Q: The target is a DUF302 domain-containing protein from Pseudomonadota: MLKVLITALVFVTLGANARADDLIAVKSTRPVKETLDRLQKLVTDDGFFIVGRVPHSEAAKDAGLTLRPTELMIFGKPQSGTPIMVCNQRAGIDLPLHALAWQDEVGQVWLGMVDPKALKERYALGPNCDGAIATMKAAVRKLLDGATTP

The starting minibinder is: DNNGKTLEIELVFRIHIYDDNDELIRYLQTEIIIDEGKVYLFFNGEQVNPEELIKEAKKYLDKDDLKELLSMMKEAFELAQYIIKEFEAQN

Predicted starting complex, target first:
Amino acid sequence: MLKVLITALVFVTLGANARADDLIAVKSTRPVKETLDRLQKLVTDDGFFIVGRVPHSEAAKDAGLTLRPTELMIFGKPQSGTPIMVCNQRAGIDLPLHALAWQDEVGQVWLGMVDPKALKERYALGPNCDGAIATMKAAVRKLLDGATTP
Amino acid sequence: DNNGKTLEIELVFRIHIYDDNDELIRYLQTEIIIDEGKVYLFFNGEQVNPEELIKEAKKYLDKDDLKELLSMMKEAFELAQYIIKEFEAQN
Repeated sequence: MLKVLITALVFVTLGANARADDLIAVKSTRPVKETLDRLQKLVTDDGFFIVGRVPHSEAAKDAGLTLRPTELMIFGKPQSGTPIMVCNQRAGIDLPLHALAWQDEVGQVWLGMVDPKALKERYALGPNCDGAIATMKAAVRKLLDGATTP
Repeated sequence: DNNGKTLEIELVFRIHIYDDNDELIRYLQTEIIIDEGKVYLFFNGEQVNPEELIKEAKKYLDKDDLKELLSMMKEAFELAQYIIKEFEAQN
């Protein structure tokens, strides 16, 4: 017998100079590596190609330096990024998508991705690209929420 | 102060499906994005129209749960329209 829980959330954003917080970040109850392992499964199930993982804190440790747990994952698919780059090819320097998992100074693990709306401002994308940005925004929200669900 | 600012609203509907042991067996998400007067609807990150949303959601939800989801989406959309109306009255 299945139990279904439906939760509604409203996010309101005032956009013009939101430069201080380009990341959409969600709390995770799991370690950094496990958080990205879960995200990796979700993106793979959704047909994304994994470009790679960048284990920043492990690389730091290998170099004799200390960094709280921090890891980046790079992934994408042409269907998501190409519409943006058609509007401005230079946006390709910020694509494919990046997700960062990190543990902050009080021990809380976060998973964050750049808000796709920031690409619109940075590359002066016209209104004809708004649909592609909205689509990427929805994918970002789904992935962040799905990877950090309890 | 909202002078010169644009308003974006995301309405996110997280759907957690659990078995009898309270273990999560499926996560689904619908979303409405309202941005600069444009409205976009998504099921699991893919843009859909209302008919497509219902078709896809029926694969996972029974009639009562689907009715609840649609009711929540309608109420949230009405709230979003109110927020937009109040924001536009200031600009």

A: All structures and binding effects here are inferred by computation, not measured.

Q: Does binding rise with lysine in place of the binder's Asn21?

A: No, it is predicted to stay flat. Neither side chain at this loop position keeps contact with the target, and the parent stays.

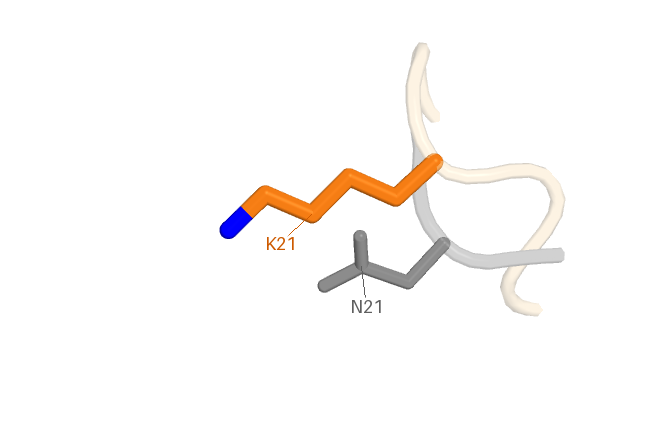
Lysine in place of Asn21, with the old side chain gray and the new orange; target residues, blue in close-ups, are too distant to appear. Only one of the repeated predictions is pictured each time, with dashes for its possible hydrogen bonds; some don't hold up in repeat predictions, and the text doesn't count them.

Q: Is methionine in place of the binder's Lys38 an improvement or a regression?

A: Neither; predicted binding is on par with the parent. This third-strand position loses a hydrogen bond to the target's Pro127 backbone and a salt bridge to its Asp130, so those links seem dispensable.

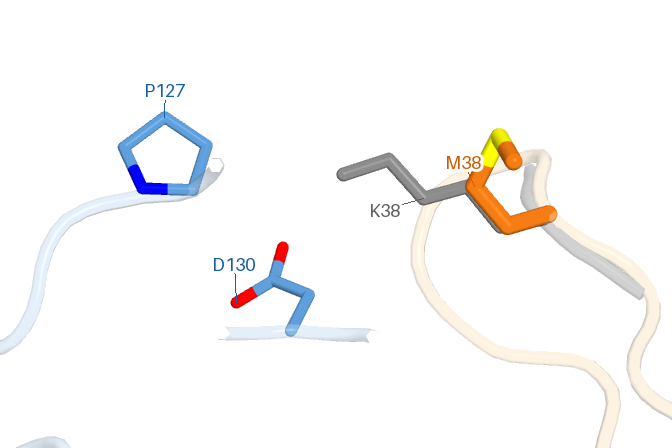
Methionine in place of Lys38, with target Pro127 and Asp130.

Q: How would you classify the effect of leucine in place of the binder's Glu68?

A: Computed binding is unchanged. Both side chains reach from the second helix to target Ile6, and the greasier one offers no evident advantage.

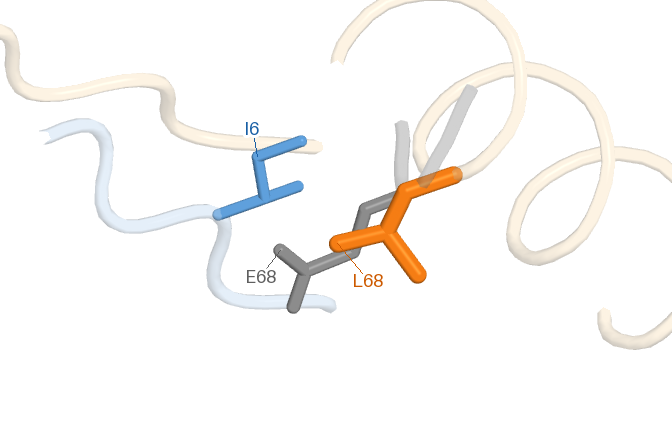
Leucine in place of Glu68, with target Ile6.

Q: What happens with tryptophan in place of the binder's Tyr40?

A: Predicted binding improves. On the third strand, tyrosine lies against Gly131 and Ala134 of a target helix; tryptophan covers both and adds Asp130. Such small residues as glycine and alanine probably leave room for a broader ring. This mutant becomes the parent.

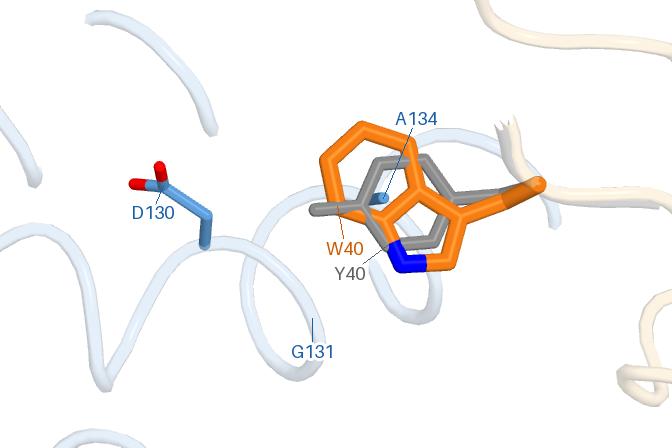
Tryptophan in place of Tyr40, with target Asp130, Gly131 and Ala134.

Q: Does binding rise with glutamate in place of the binder's Arg14 and aspartate in place of its Glu31?

A: No, it is predicted to fall. Position 14, on the first strand, keeps its backbone hydrogen bond to target Thr7 and its contact with Leu9, but now puts a negative charge beside target Asp145. On the second strand, Glu31 rests against target Ala138 and Arg141, whereas the shorter aspartate only grazes Ala138. Repulsion, lost packing or both could be responsible, and neither swap is kept.

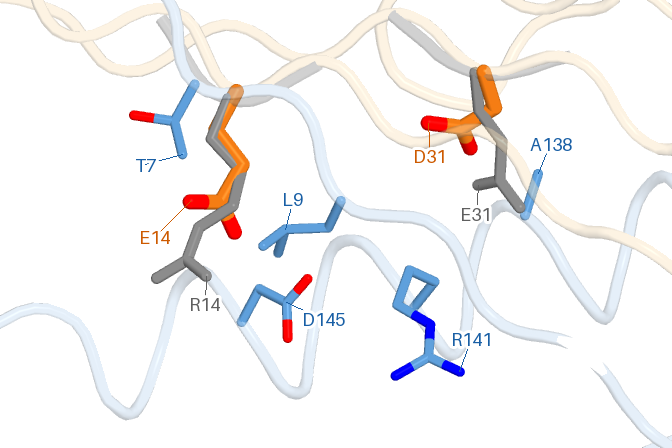
Glutamate in place of Arg14 and aspartate in place of Glu31, with target Thr7, Leu9, Ala138, Arg141 and Asp145.

Q: Is aspartate in place of the binder's Glu68 better or worse than the parent?

A: Neither; modelled binding is comparable. The shorter side chain loses touch with target Ile6, apparently at little cost.

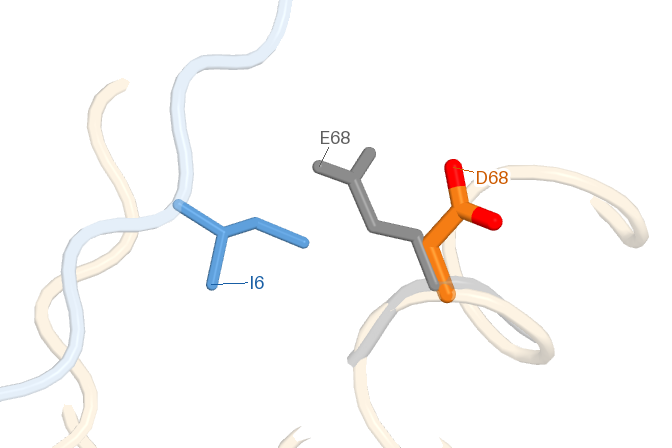
Aspartate in place of Glu68, with target Ile6.

Q: Is binding increased, decreased or unchanged with glutamine in place of the binder's Leu7 and glutamate in place of its Asp20?

A: Unchanged, by prediction. First-strand position 7 gives up target Val12 but retains Leu14. Loop position 20 still touches target Met1 and adds a hydrogen bond to its backbone. The effects may be small or may cancel; the parent stays.

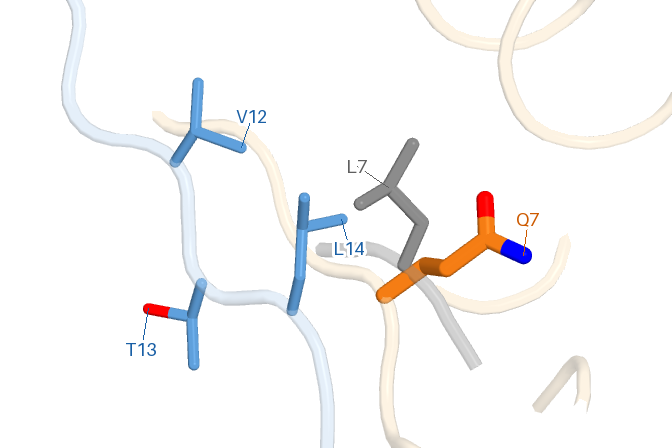
Glutamine in place of Leu7, with target Val12, Thr13 and Leu14.

Q: What if we put isoleucine in place of the binder's Gln29?

A: Binding is expected to improve, and the swap is carried forward. Both second-strand side chains meet target Lys142. Elsewhere, binder Tyr27 gains a hydrogen bond to target Asp145, while binder Glu10 loses its salt bridge to target Lys137 and binder Ile15 leaves target Ile6. These contacts don't explain the gain, though isoleucine's preference for strands might contribute.

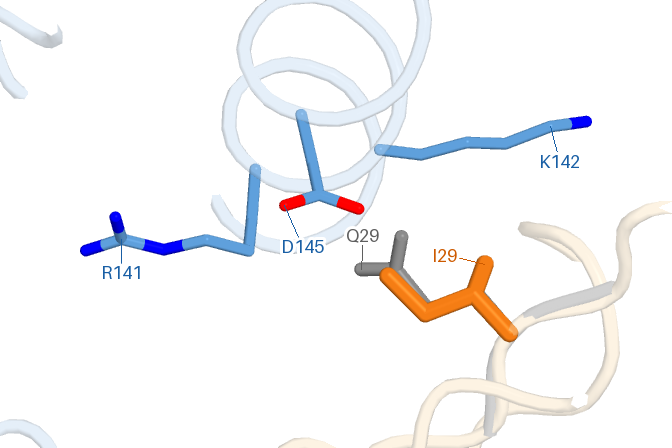
Isoleucine in place of Gln29, with target Arg141, Lys142 and Asp145.

Q: Does binding rise with arginine in place of the binder's Glu8 and glutamate in place of its Asp35?

A: No, predicted binding falls sharply, so the parent stays. Its strand residues Glu8 and Asp35 form salt bridges with target Lys137 and Lys117, respectively. The mutant cannot be placed reliably on the target, leaving its contacts unknown. Arginine may repel Lys137, but the two swaps' effects cannot be separated.

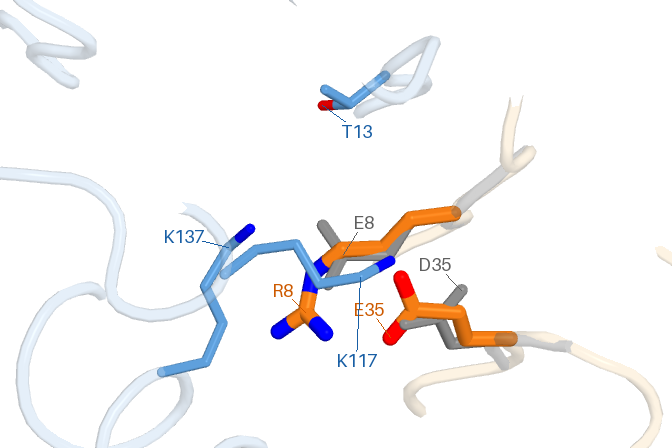
Arginine in place of Glu8 and glutamate in place of Asp35, overlaid on the parent's pose, with target Thr13, Lys117 and Lys137.

Q: Is phenylalanine in place of the binder's Tyr27, with alanine in place of its Gly45, an improvement or a regression?

A: A predicted improvement, giving a new parent. The second-strand ring trades its hydrogen bond to target Asp145 for packing there and stays against Gly146. In the loop, glycine only brushes target Lys142, while alanine nestles against Ala138, Ala139 and Lys142. Snugger packing along this helix may explain the gain, but neither swap can be credited alone.

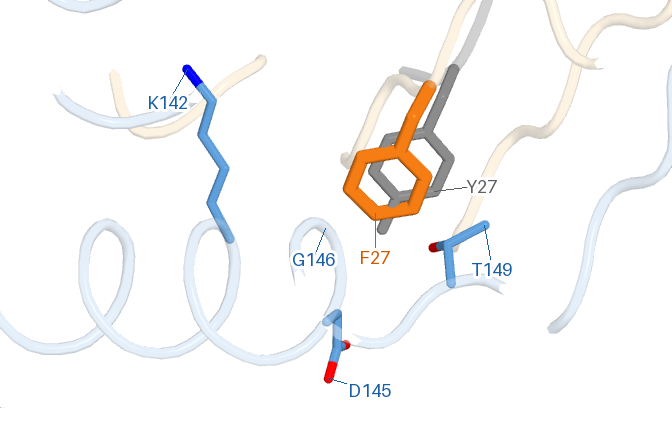
Phenylalanine in place of Tyr27, with target Lys142, Asp145, Gly146 and Thr149.

Q: How would you classify valine in place of the binder's Ile17?

A: Predicted binding is unchanged. Though smaller, valine still reaches target Leu2 and Val4 from the first strand.

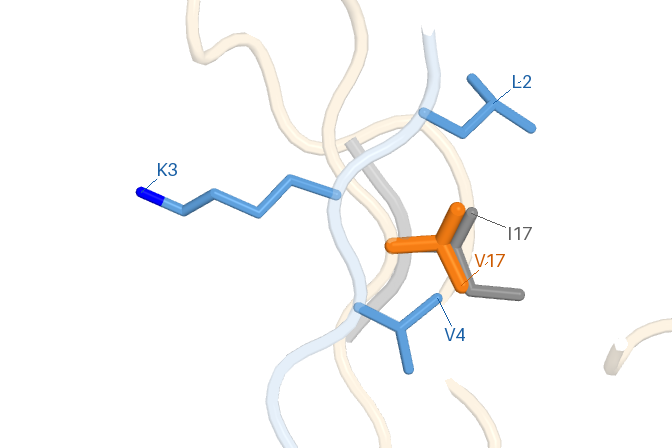
Valine in place of Ile17, with target Leu2, Lys3 and Val4.

Q: What happens with tyrosine in place of the binder's His16?

A: Very little, in computed binding. The first-strand backbone hydrogen bond to target Leu5 persists, and the new ring leans on that leucine too, while binder Ile25 loses target Leu2. The parent stays.

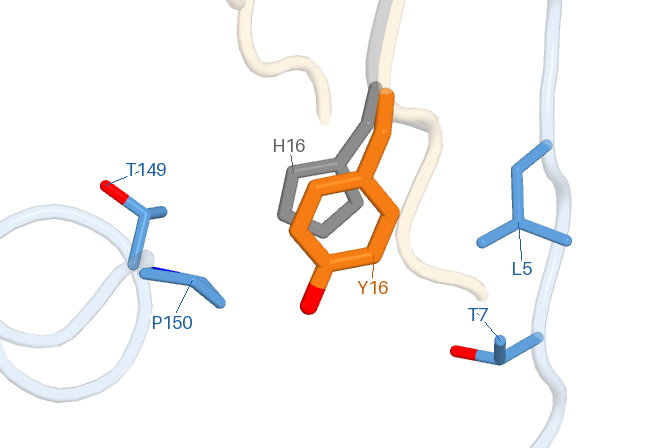
Tyrosine in place of His16, with target Leu5, Thr7, Thr149 and Pro150.

Q: Does binding rise with leucine in place of the binder's Ala45?

A: No, it is predicted to drop steeply. Leucine still touches target Ala139 and Lys142, but exchanges Ala138 for target Asp46. It may be too bulky for the niche that alanine's methyl group occupies, so alanine is kept.

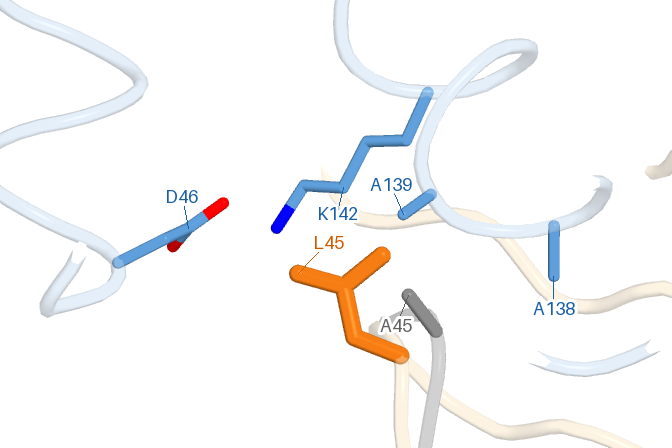
Leucine in place of Ala45, with target Asp46, Ala138, Ala139 and Lys142.

Q: Is tryptophan in place of the binder's Leu69, with glycine in place of its Phe87, an improvement or a regression?

A: A large predicted regression, and neither second-helix swap is kept. Tryptophan still meets target Ile6, but binder Ile15 and Glu68 lose that residue, and binder Leu61 loses target Val4. Glycine removes the contact with target Leu14 and may loosen the helix. Crowding at one site or lost support at the other could be to blame.

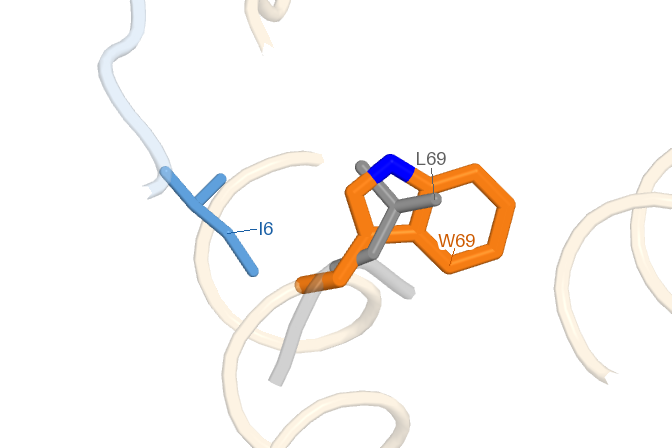
Tryptophan in place of Leu69, with target Ile6.

Q: Is binding increased, decreased or unchanged with lysine in place of the binder's Glu68?

A: Unchanged in the predictions, although the contact with target Ile6 lapses. With leucine and aspartate also tolerated, neither charge nor packing seems important here.

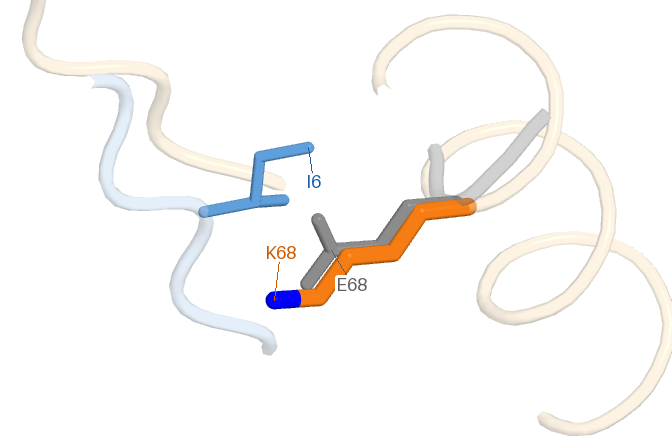
Lysine in place of Glu68, with target Ile6.

Q: What happens with methionine in place of the binder's Ile17?

A: Modelled binding stays roughly level, and the parent is retained. Methionine keeps target Leu2 and Val4, though binder Leu61 slips off Val4. This site seems to accept several hydrophobic shapes.

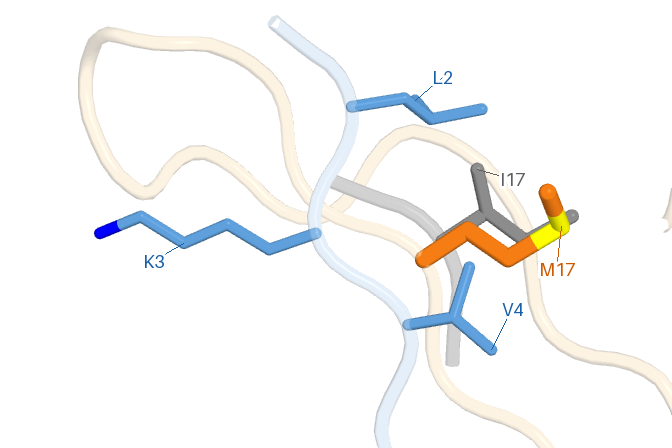
Methionine in place of Ile17, with target Leu2, Lys3 and Val4.

Q: Which design is best overall?

A: The one carrying Phe27, Ile29, Trp40 and Ala45, predicted to bind far better than the start, with a confidently modelled interface: DNNGKTLEIELVFRIHIYDDNDELIRFLITEIIIDEGKVWLFFNAEQVNPEELIKEAKKYLDKDDLKELLSMMKEAFELAQYIIKEFEAQN

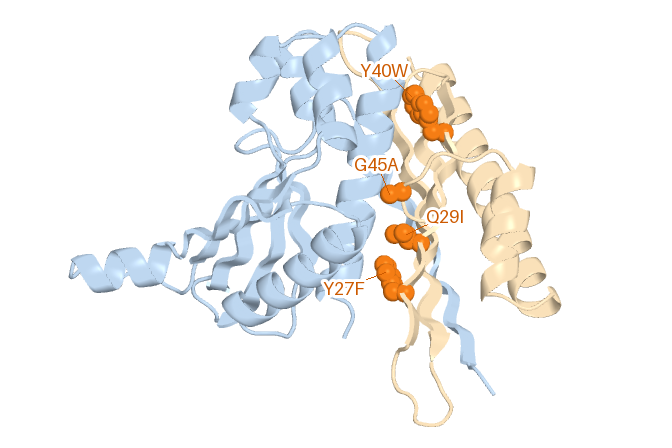
The whole final complex, with the target pale blue, the binder pale orange and side chains that differ from the start as orange spheres.

Q: What does this target want from a binder?

A: The predictions favor a binder strand that pairs, backbone to backbone, with the target's Lys3 to Gly15, with hydrophobic binder residues such as Ile15, Ile17, Leu69 and Phe87 covering that segment's side chains. The gains come against the target's helical stretch from Asp130 to Gly146: a broad aromatic ring at binder position 40, isoleucine at 29, and phenylalanine at 27 together with a small alanine at 45.

They also favor keeping the binder's Glu8, Glu31 and Asp35 near positive target residues and its Arg14 near target Asp145, though that evidence comes from paired swaps. Binder positions 21, 38 and 68 look tolerant. The predictions argue against a bulky residue like leucine at 45, and against combining tryptophan at 69 with glycine at 87.